The target was a stress-response A/B barrel domain-containing protein.

Target sequence: MSLRHIVLWRLDADDADTRALHAEELRTRLEGLQDVIPEIDSIQVGPNVAFPGANWDVALVSEFADAEALERYIVHPAHQEVVEFVRSVTKDRAAIDVPL

Starting nanobody, numbered sequentially along the chain: EVQLVESGGGLVQPGGSLRLSCAASGRIDLVNAMAWYRQAPGKGRELVAGITRDGSTVYADSVKGRFTISRDNAKNTLYLQMNSLRPEDTAVYYCAAALLPQGTNPDKWNWDMHYWGQGTLVTVSS

This is the structural model for those sequences.
Amino acid sequence: MSLRHIVLWRLDADDADTRALHAEELRTRLEGLQDVIPEIDSIQVGPNVAFPGANWDVALVSEFADAEALERYIVHPAHQEVVEFVRSVTKDRAAIDVPL
Amino acid sequence: EVQLVESGGGLVQPGGSLRLSCAASGRIDLVNAMAWYRQAPGKGRELVAGITRDGSTVYADSVKGRFTISRDNAKNTLYLQMNSLRPEDTAVYYCAAALLPQGTNPDKWNWDMHYWGQGTLVTVSS
């Protein structure tokens, strides 16, 4: 069953310029995985643009053919490398996987 | 998919010892870290101990020196040896497995625990 993988993050940095830089680098690194991980059917990453302070800071929305494809994405070496960066610039995470 | 089944919980007196086991099956080749968590009544789940594929371990401050995490790769089994048990160790203990490597920051281990067992109850009481 096809699924949509959604992740939200809160950024760790306090100043606006660093937060914007980290959000853009999250976008670039995560979206770039589509070039090397064939299991990714779609992936989009972007910063929050409404209700700052109330909403989370960055969102990932992605799609996979099934749970096995998602598992292969998670363990892929390219994804693991990006996760090291993600953990270095974020302080909180939430995730959900929903059927398409 | 990974299945985790805990065993070894029970009633024990303060100062006693208990060993928990967690049998893992399924796609265990995908697992990069395993951990024990516990949840006392009315509290959130907390990391007790974790072990990575390379053998590195982390422990909660409250259990250091008393608890030891280990694994037997031939049996695909995770263990928690609990010594010098105290009443505050009373909780349901859960085995968990992560598909991603884990660092030394125990606060971020919760982010990546994709598989969980059913839990086993440990009661430390006179």

All structures were modelled, and every effect on binding was a prediction drawn from them rather than a measurement.

## Round 1: Y115D

Following Y115D, the target was predicted to be bound less well than by the starting design, which remained the incumbent. In the binder's CDR3, Y115 had formed a hydrogen bond with E71, on a target helix. Aspartate is shorter and could have brought a negative charge near that glutamate, but the mutant could not be placed reliably, so this explanation remained an inference.

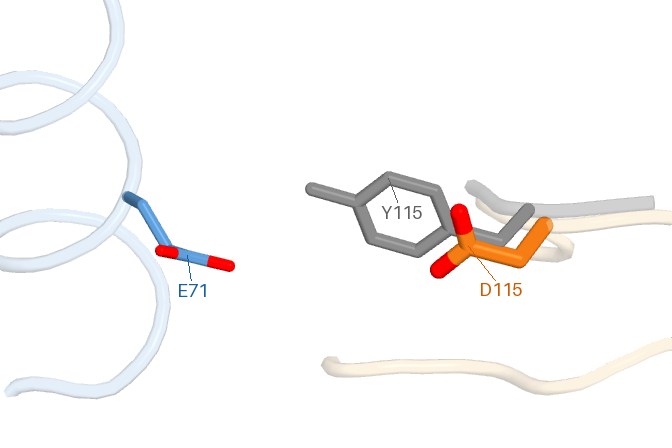
Y115D beside target E71, with the old side chain in gray, the new one in orange and the target in blue. Only one of the repeated predictions is pictured each time, with dashes for its possible hydrogen bonds; some don't hold up in repeat predictions, and the text doesn't count them.

## Round 2: L100I

The L100I mutation left predicted affinity about the same and was not retained. In CDR3, L100 had rested against the target's helical residues I74, H79 and V83. Isoleucine lost H79 but kept both aliphatic partners, suggesting that either isomer could cover this hydrophobic patch.

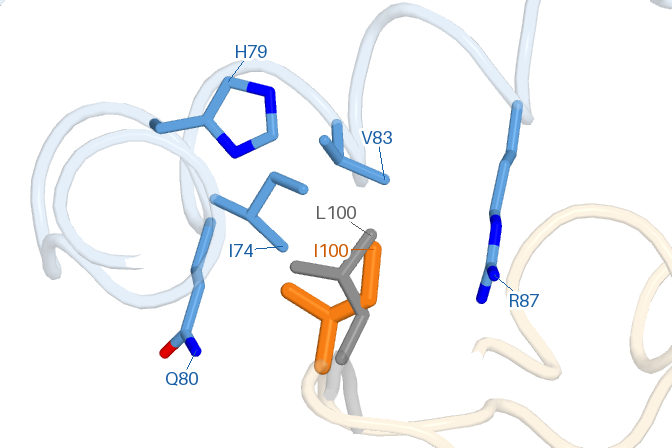
L100I among target I74, H79, Q80, V83 and R87.

## Round 3: P101R+D112E

With P101R+D112E in the binder, the complex was expected to form more readily, and this variant became the incumbent. Like the proline it replaced in CDR3, R101 lay against target Q80 and made a backbone hydrogen bond to R87. It added a backbone hydrogen bond to Q80 and a salt bridge to target E84. Further along the loop, E112 preserved the aspartate's salt bridge to target R87.

The gain came although binder L100 lost contact with target H79, and binder W111 with target T90 and K91. The arginine's new bonds offered a plausible reason, but this round could not separate the two mutations.

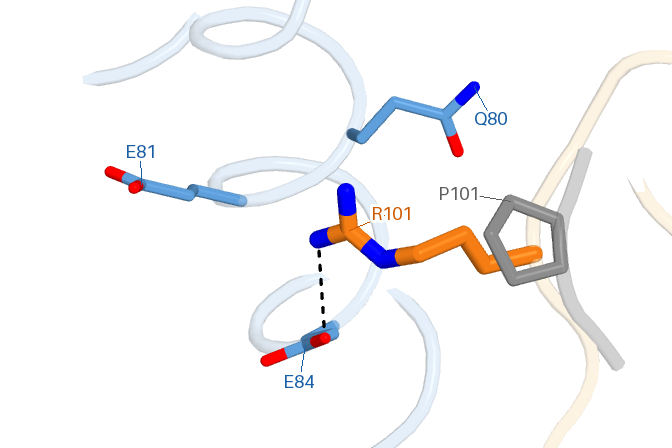
P101R with target Q80, E81 and E84.

## Round 4: L100I

When L100I was introduced into the new incumbent, the complex was predicted to be tighter, and the mutation was kept. Both side chains touched target I74 and V83, so the differences lay elsewhere. Binder Q102 gained a hydrogen bond to target R87, and binder K108 and W111 settled against the same arginine, while R101 lost its backbone bond to it. Isoleucine branches closer to the backbone than leucine and may have adjusted the loop in a way that helped only in this background.

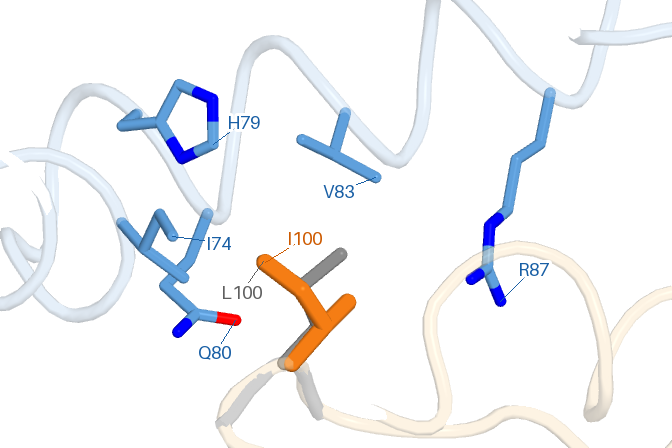
L100I with target I74, V83, R87 and their neighbours.

## Round 5: L99Y+I100F

Predicted affinity after L99Y+I100F was greatly reduced, and the pair was discarded. In CDR3, L99 had contacted target E71, I74 and V75 and made a backbone hydrogen bond to Q80, while I100 had covered target I74 and V83. Modelling gave no dependable arrangement for the mutant. Two aromatic rings may have been too bulky for this helical surface, although neither could be blamed individually.

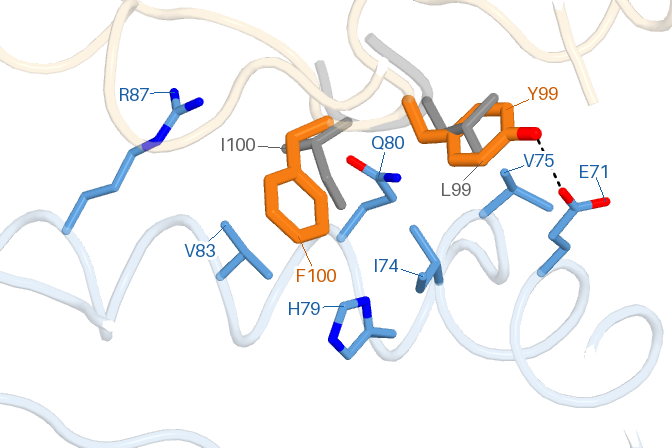
L99Y+I100F with target residues including E71, I74, V75 and V83.

## Round 6: A98S+N105D

Following A98S+N105D, the target was predicted to be bound better than by the incumbent, and both mutations were carried forward. Neither CDR3 position made a persistent contact with the target before or after the change, so the contacts did not explain the gain. The added hydroxyl or negative charge might have influenced the loop's conformation.

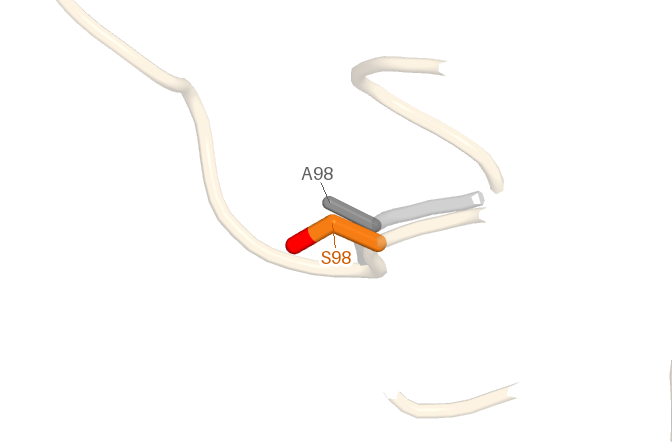
A98S, with no target residue near enough to be drawn.

## Round 7: E112D

The E112D mutation essentially spared predicted affinity, and the incumbent kept its glutamate. The shorter aspartate maintained the salt bridges from CDR3 to target R87 and R93 but no longer packed against R93, while binder K108 gained a backbone hydrogen bond to R87. Charge therefore seemed more important here than length. In retrospect, this pointed to P101R as the likelier contributor in round 3.

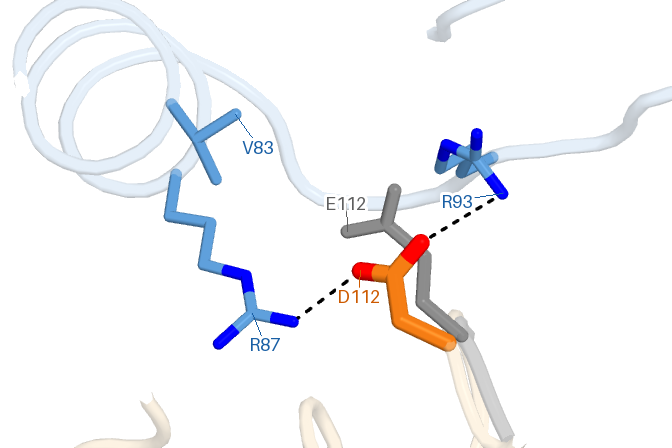
E112D with target V83, R87 and R93.

## Round 8: R101P+Q102G

Once the binder carried R101P+Q102G, its complex was expected to form far less readily, and the incumbent stood. Proline still touched target Q80 and made a backbone hydrogen bond to R87, but the arginine's bond to Q80 and salt bridge to E84 disappeared. Glycine only grazed target R87, to which Q102 had been hydrogen bonded. Binder L30 and L99 also lost contact with target V75, and binder W111 with R87. The disturbance thus seemed to spread beyond the two CDR3 positions, whose shares in it were unresolved.

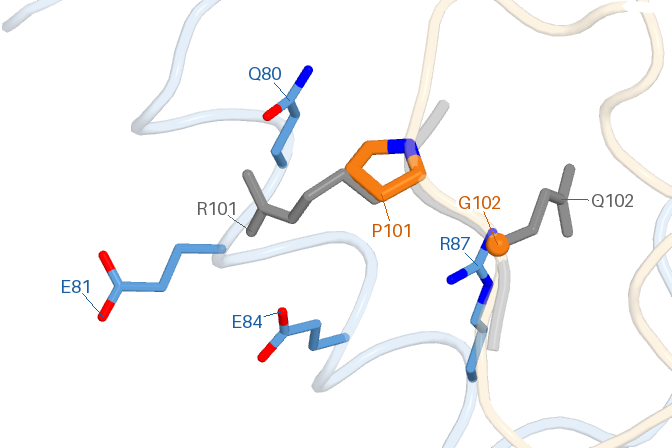
R101P+Q102G with target Q80, E81, E84 and R87.

## Round 9: A33V

When A33V was introduced, the modelled complex was much weaker, and alanine was retained. Neither residue at this CDR1 position touched the target consistently, and the only contact lost was between binder W111 and target R87. That alone hardly explained so large an effect. The bulkier valine may have crowded the nanobody's own structure and displaced CDR3.

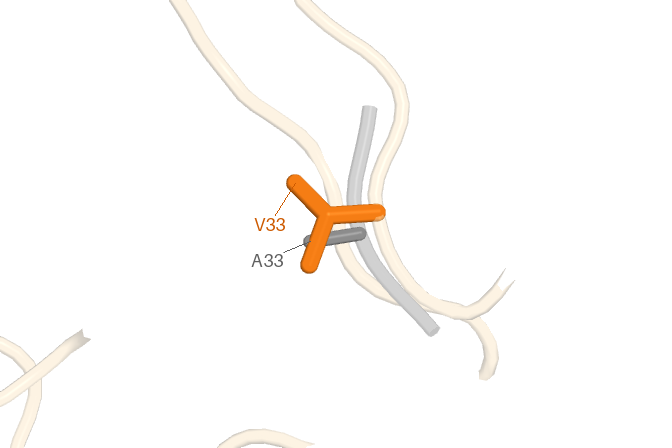
A33V, with no target residue within drawing distance.

## Round 10: I100L

Computed affinity after I100L was reduced, so isoleucine stayed. Leucine again contacted target I74 and V83, but binder W111 lost its packing against target R87, and binder E112 lost both its packing and its salt bridge with target R93. New contacts from binder E1 and L30 to target E71, and a backbone bond from binder R101 to R87, apparently did not compensate. As in round 4, this position seemed to act through the rest of CDR3.

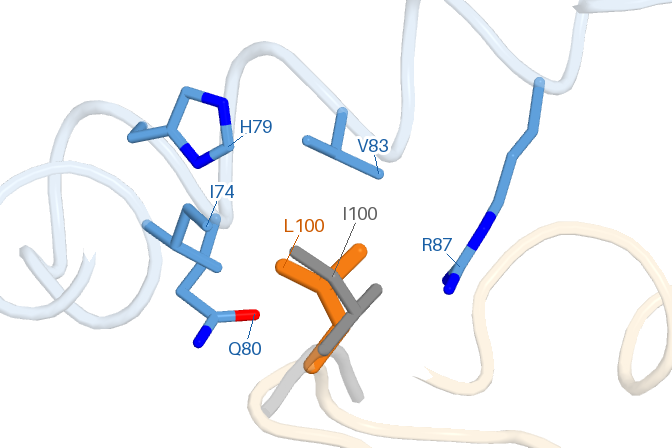
I100L among target I74, H79, Q80, V83 and R87.

## Round 11: N32Q+K108D

Following N32Q+K108D, the target was predicted to be bound far worse than by the incumbent, and the pair was rejected. In CDR1, N32 had only brushed target Q80, whereas K108 in CDR3 had lain against target R87. Neither replacement held a stable contact, although binder E1 gained a backbone hydrogen bond to target E71. Losing the long lysine side chain and reversing its charge could have been costly, but an effect of N32Q could not be excluded.

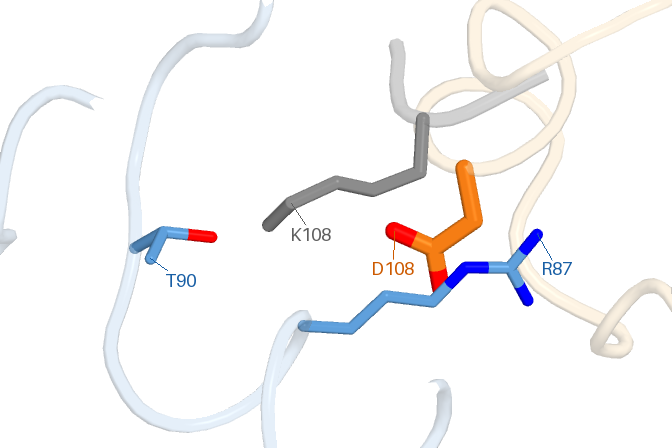
K108D with target R87 and T90.

## Round 12: L99P

The L99P mutation compromised predicted affinity and was not kept. Proline preserved the contact with target I74 and the backbone hydrogen bond to Q80, but did not reach E71 or V75 as leucine had. Binder L30 also lost target V75, and binder Y115 lost its hydrogen bond to target E71, while K108 gained a backbone bond to target R87. Leucine's reach from CDR3 probably helped seat the surrounding binder residues on this helix.

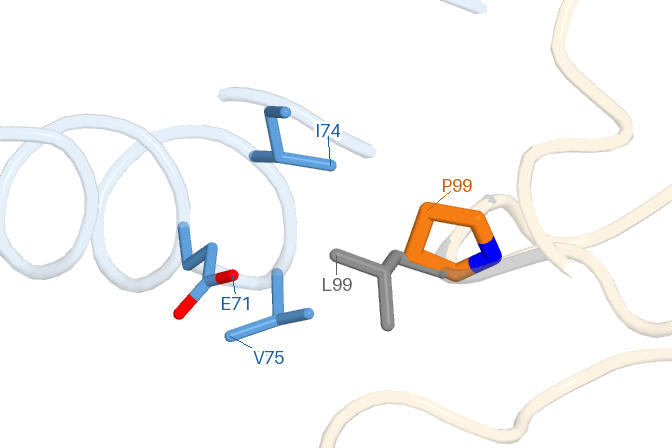
L99P with target E71, I74 and V75.

## Round 13: R101P

With R101P alone, the complex was expected to form much less readily, and the incumbent was unchanged. Proline stayed against target Q80 but lost the backbone hydrogen bond to it and the salt bridge to E84. The adjacent binder residue, I100, also came away from target I74 and V83. Proline lacks both a charge and a backbone NH, and its ring may have distorted this stretch of CDR3. The reversion was thus damaging even without Q102G.

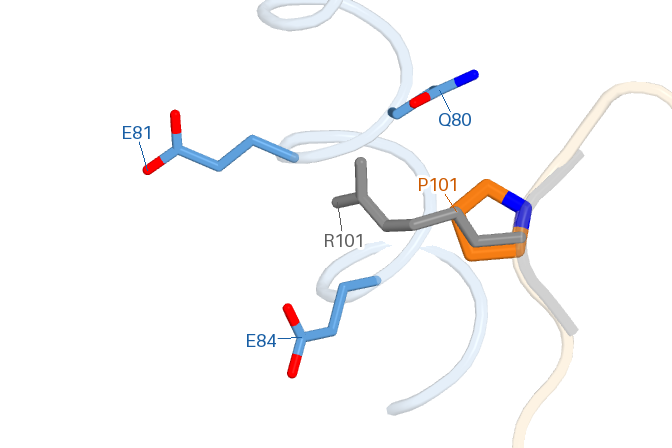
R101P with target Q80, E81 and E84.

## Round 14: R101G

When R101G was introduced, the predicted complex was far weaker, and arginine was again retained. Glycine kept the backbone hydrogen bond to target Q80 but lost the packing against it and the salt bridge to E84. The backbone bond therefore appeared insufficient by itself. Arginine's length and charge probably both mattered, although glycine could also have made the loop too flexible.

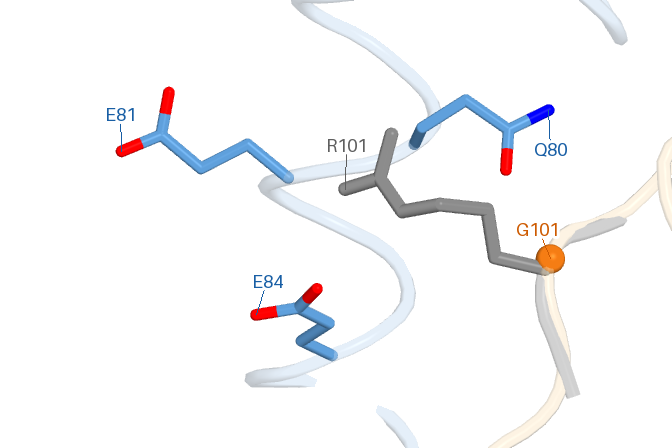
R101G with target Q80, E81 and E84.

## Round 15: R101G+E112D

Modelled affinity after R101G+E112D was sharply reduced, and neither mutation was adopted. Of the arginine's contacts, G101 again kept only the backbone bond to target Q80. Binder D112 held the salt bridge to target R87 but lost the glutamate's contacts with R93, and binder L99 parted from target V75. Given rounds 7 and 14, R101G was probably the main cause.

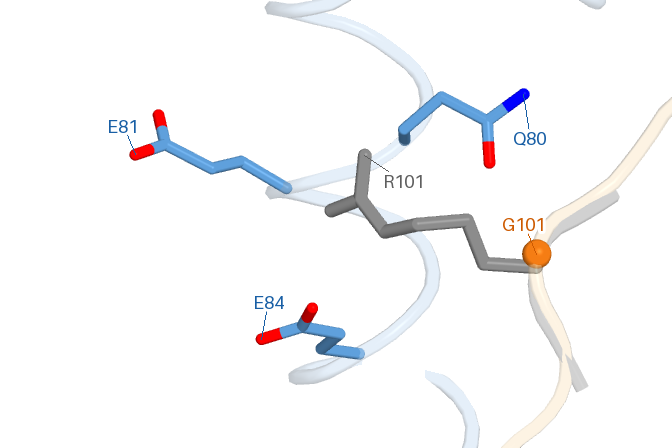
The R101G site of the double mutant, with target Q80, E81 and E84.

## Round 16: L30F

Following L30F, the target was predicted to be bound better than by the incumbent, and the mutation was accepted. In CDR1, leucine had touched only target V75, whereas phenylalanine extended across E71, R72 and V75. The binder's framework residue E1 also gained a backbone hydrogen bond to E71. The broad ring probably covered more of the helix, including the nonpolar stems of its charged side chains.

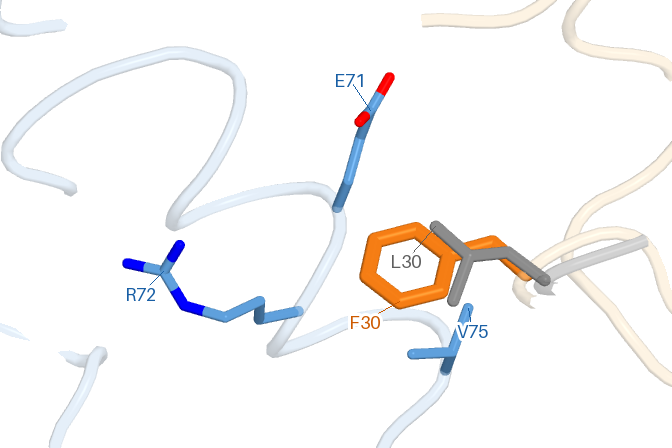
L30F with target E71, R72 and V75.

## The resulting design

The best design combined L30F+A98S+I100+P101R+N105D+D112E in the sense that position 100 carried the isoleucine introduced by L100I, and it was predicted to bind far better than the starting nanobody.

Final sequence: EVQLVESGGGLVQPGGSLRLSCAASGRIDFVNAMAWYRQAPGKGRELVAGITRDGSTVYADSVKGRFTISRDNAKNTLYLQMNSLRPEDTAVYYCAASLIRQGTDPDKWNWEMHYWGQGTLVTVSS

Its interface was modelled with confidence and included a salt bridge from binder R27 to target E68. Binder R101 kept its contacts with target Q80, but its salt bridge to E84 was absent, which cautioned against attributing the arginine's value to charge alone.

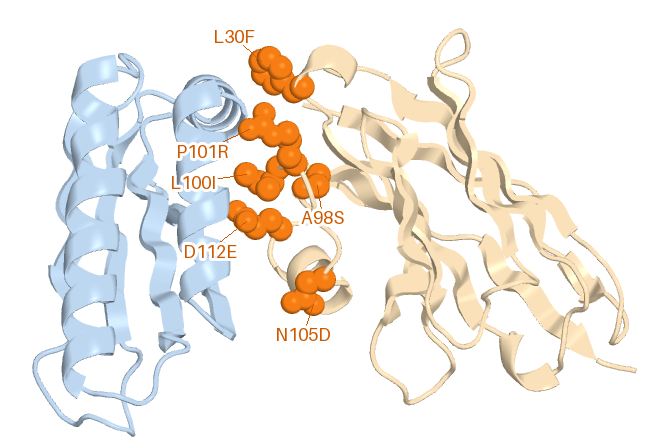
The whole final complex, with the target in pale blue, the binder in pale orange and the side chains that differ from the start as orange spheres.

## What the predictions favored

On the target's helical surface around E71, I74, V75 and V83, the predictions favored hydrophobic binder residues of particular shapes: phenylalanine at 30, leucine at 99 and, once R101 and E112 were present, isoleucine at 100. Beside them, they favored tyrosine at 115, hydrogen bonded to target E71, and a long arginine at 101, lying against target Q80. Target R87 and R93 formed a second anchor, met by either acidic residue at binder position 112 and by binder W111, with Q102 and K108 also engaging R87, although these last three were never varied alone.

The predictions disfavored proline at binder positions 99 or 101, glycine at 101 and aspartate at 115, as well as the pairs L99Y+I100F and N32Q+K108D. Positions without lasting target contacts also mattered: alanine was strongly preferred to valine at 33, and S98 and D105 were favored as a pair.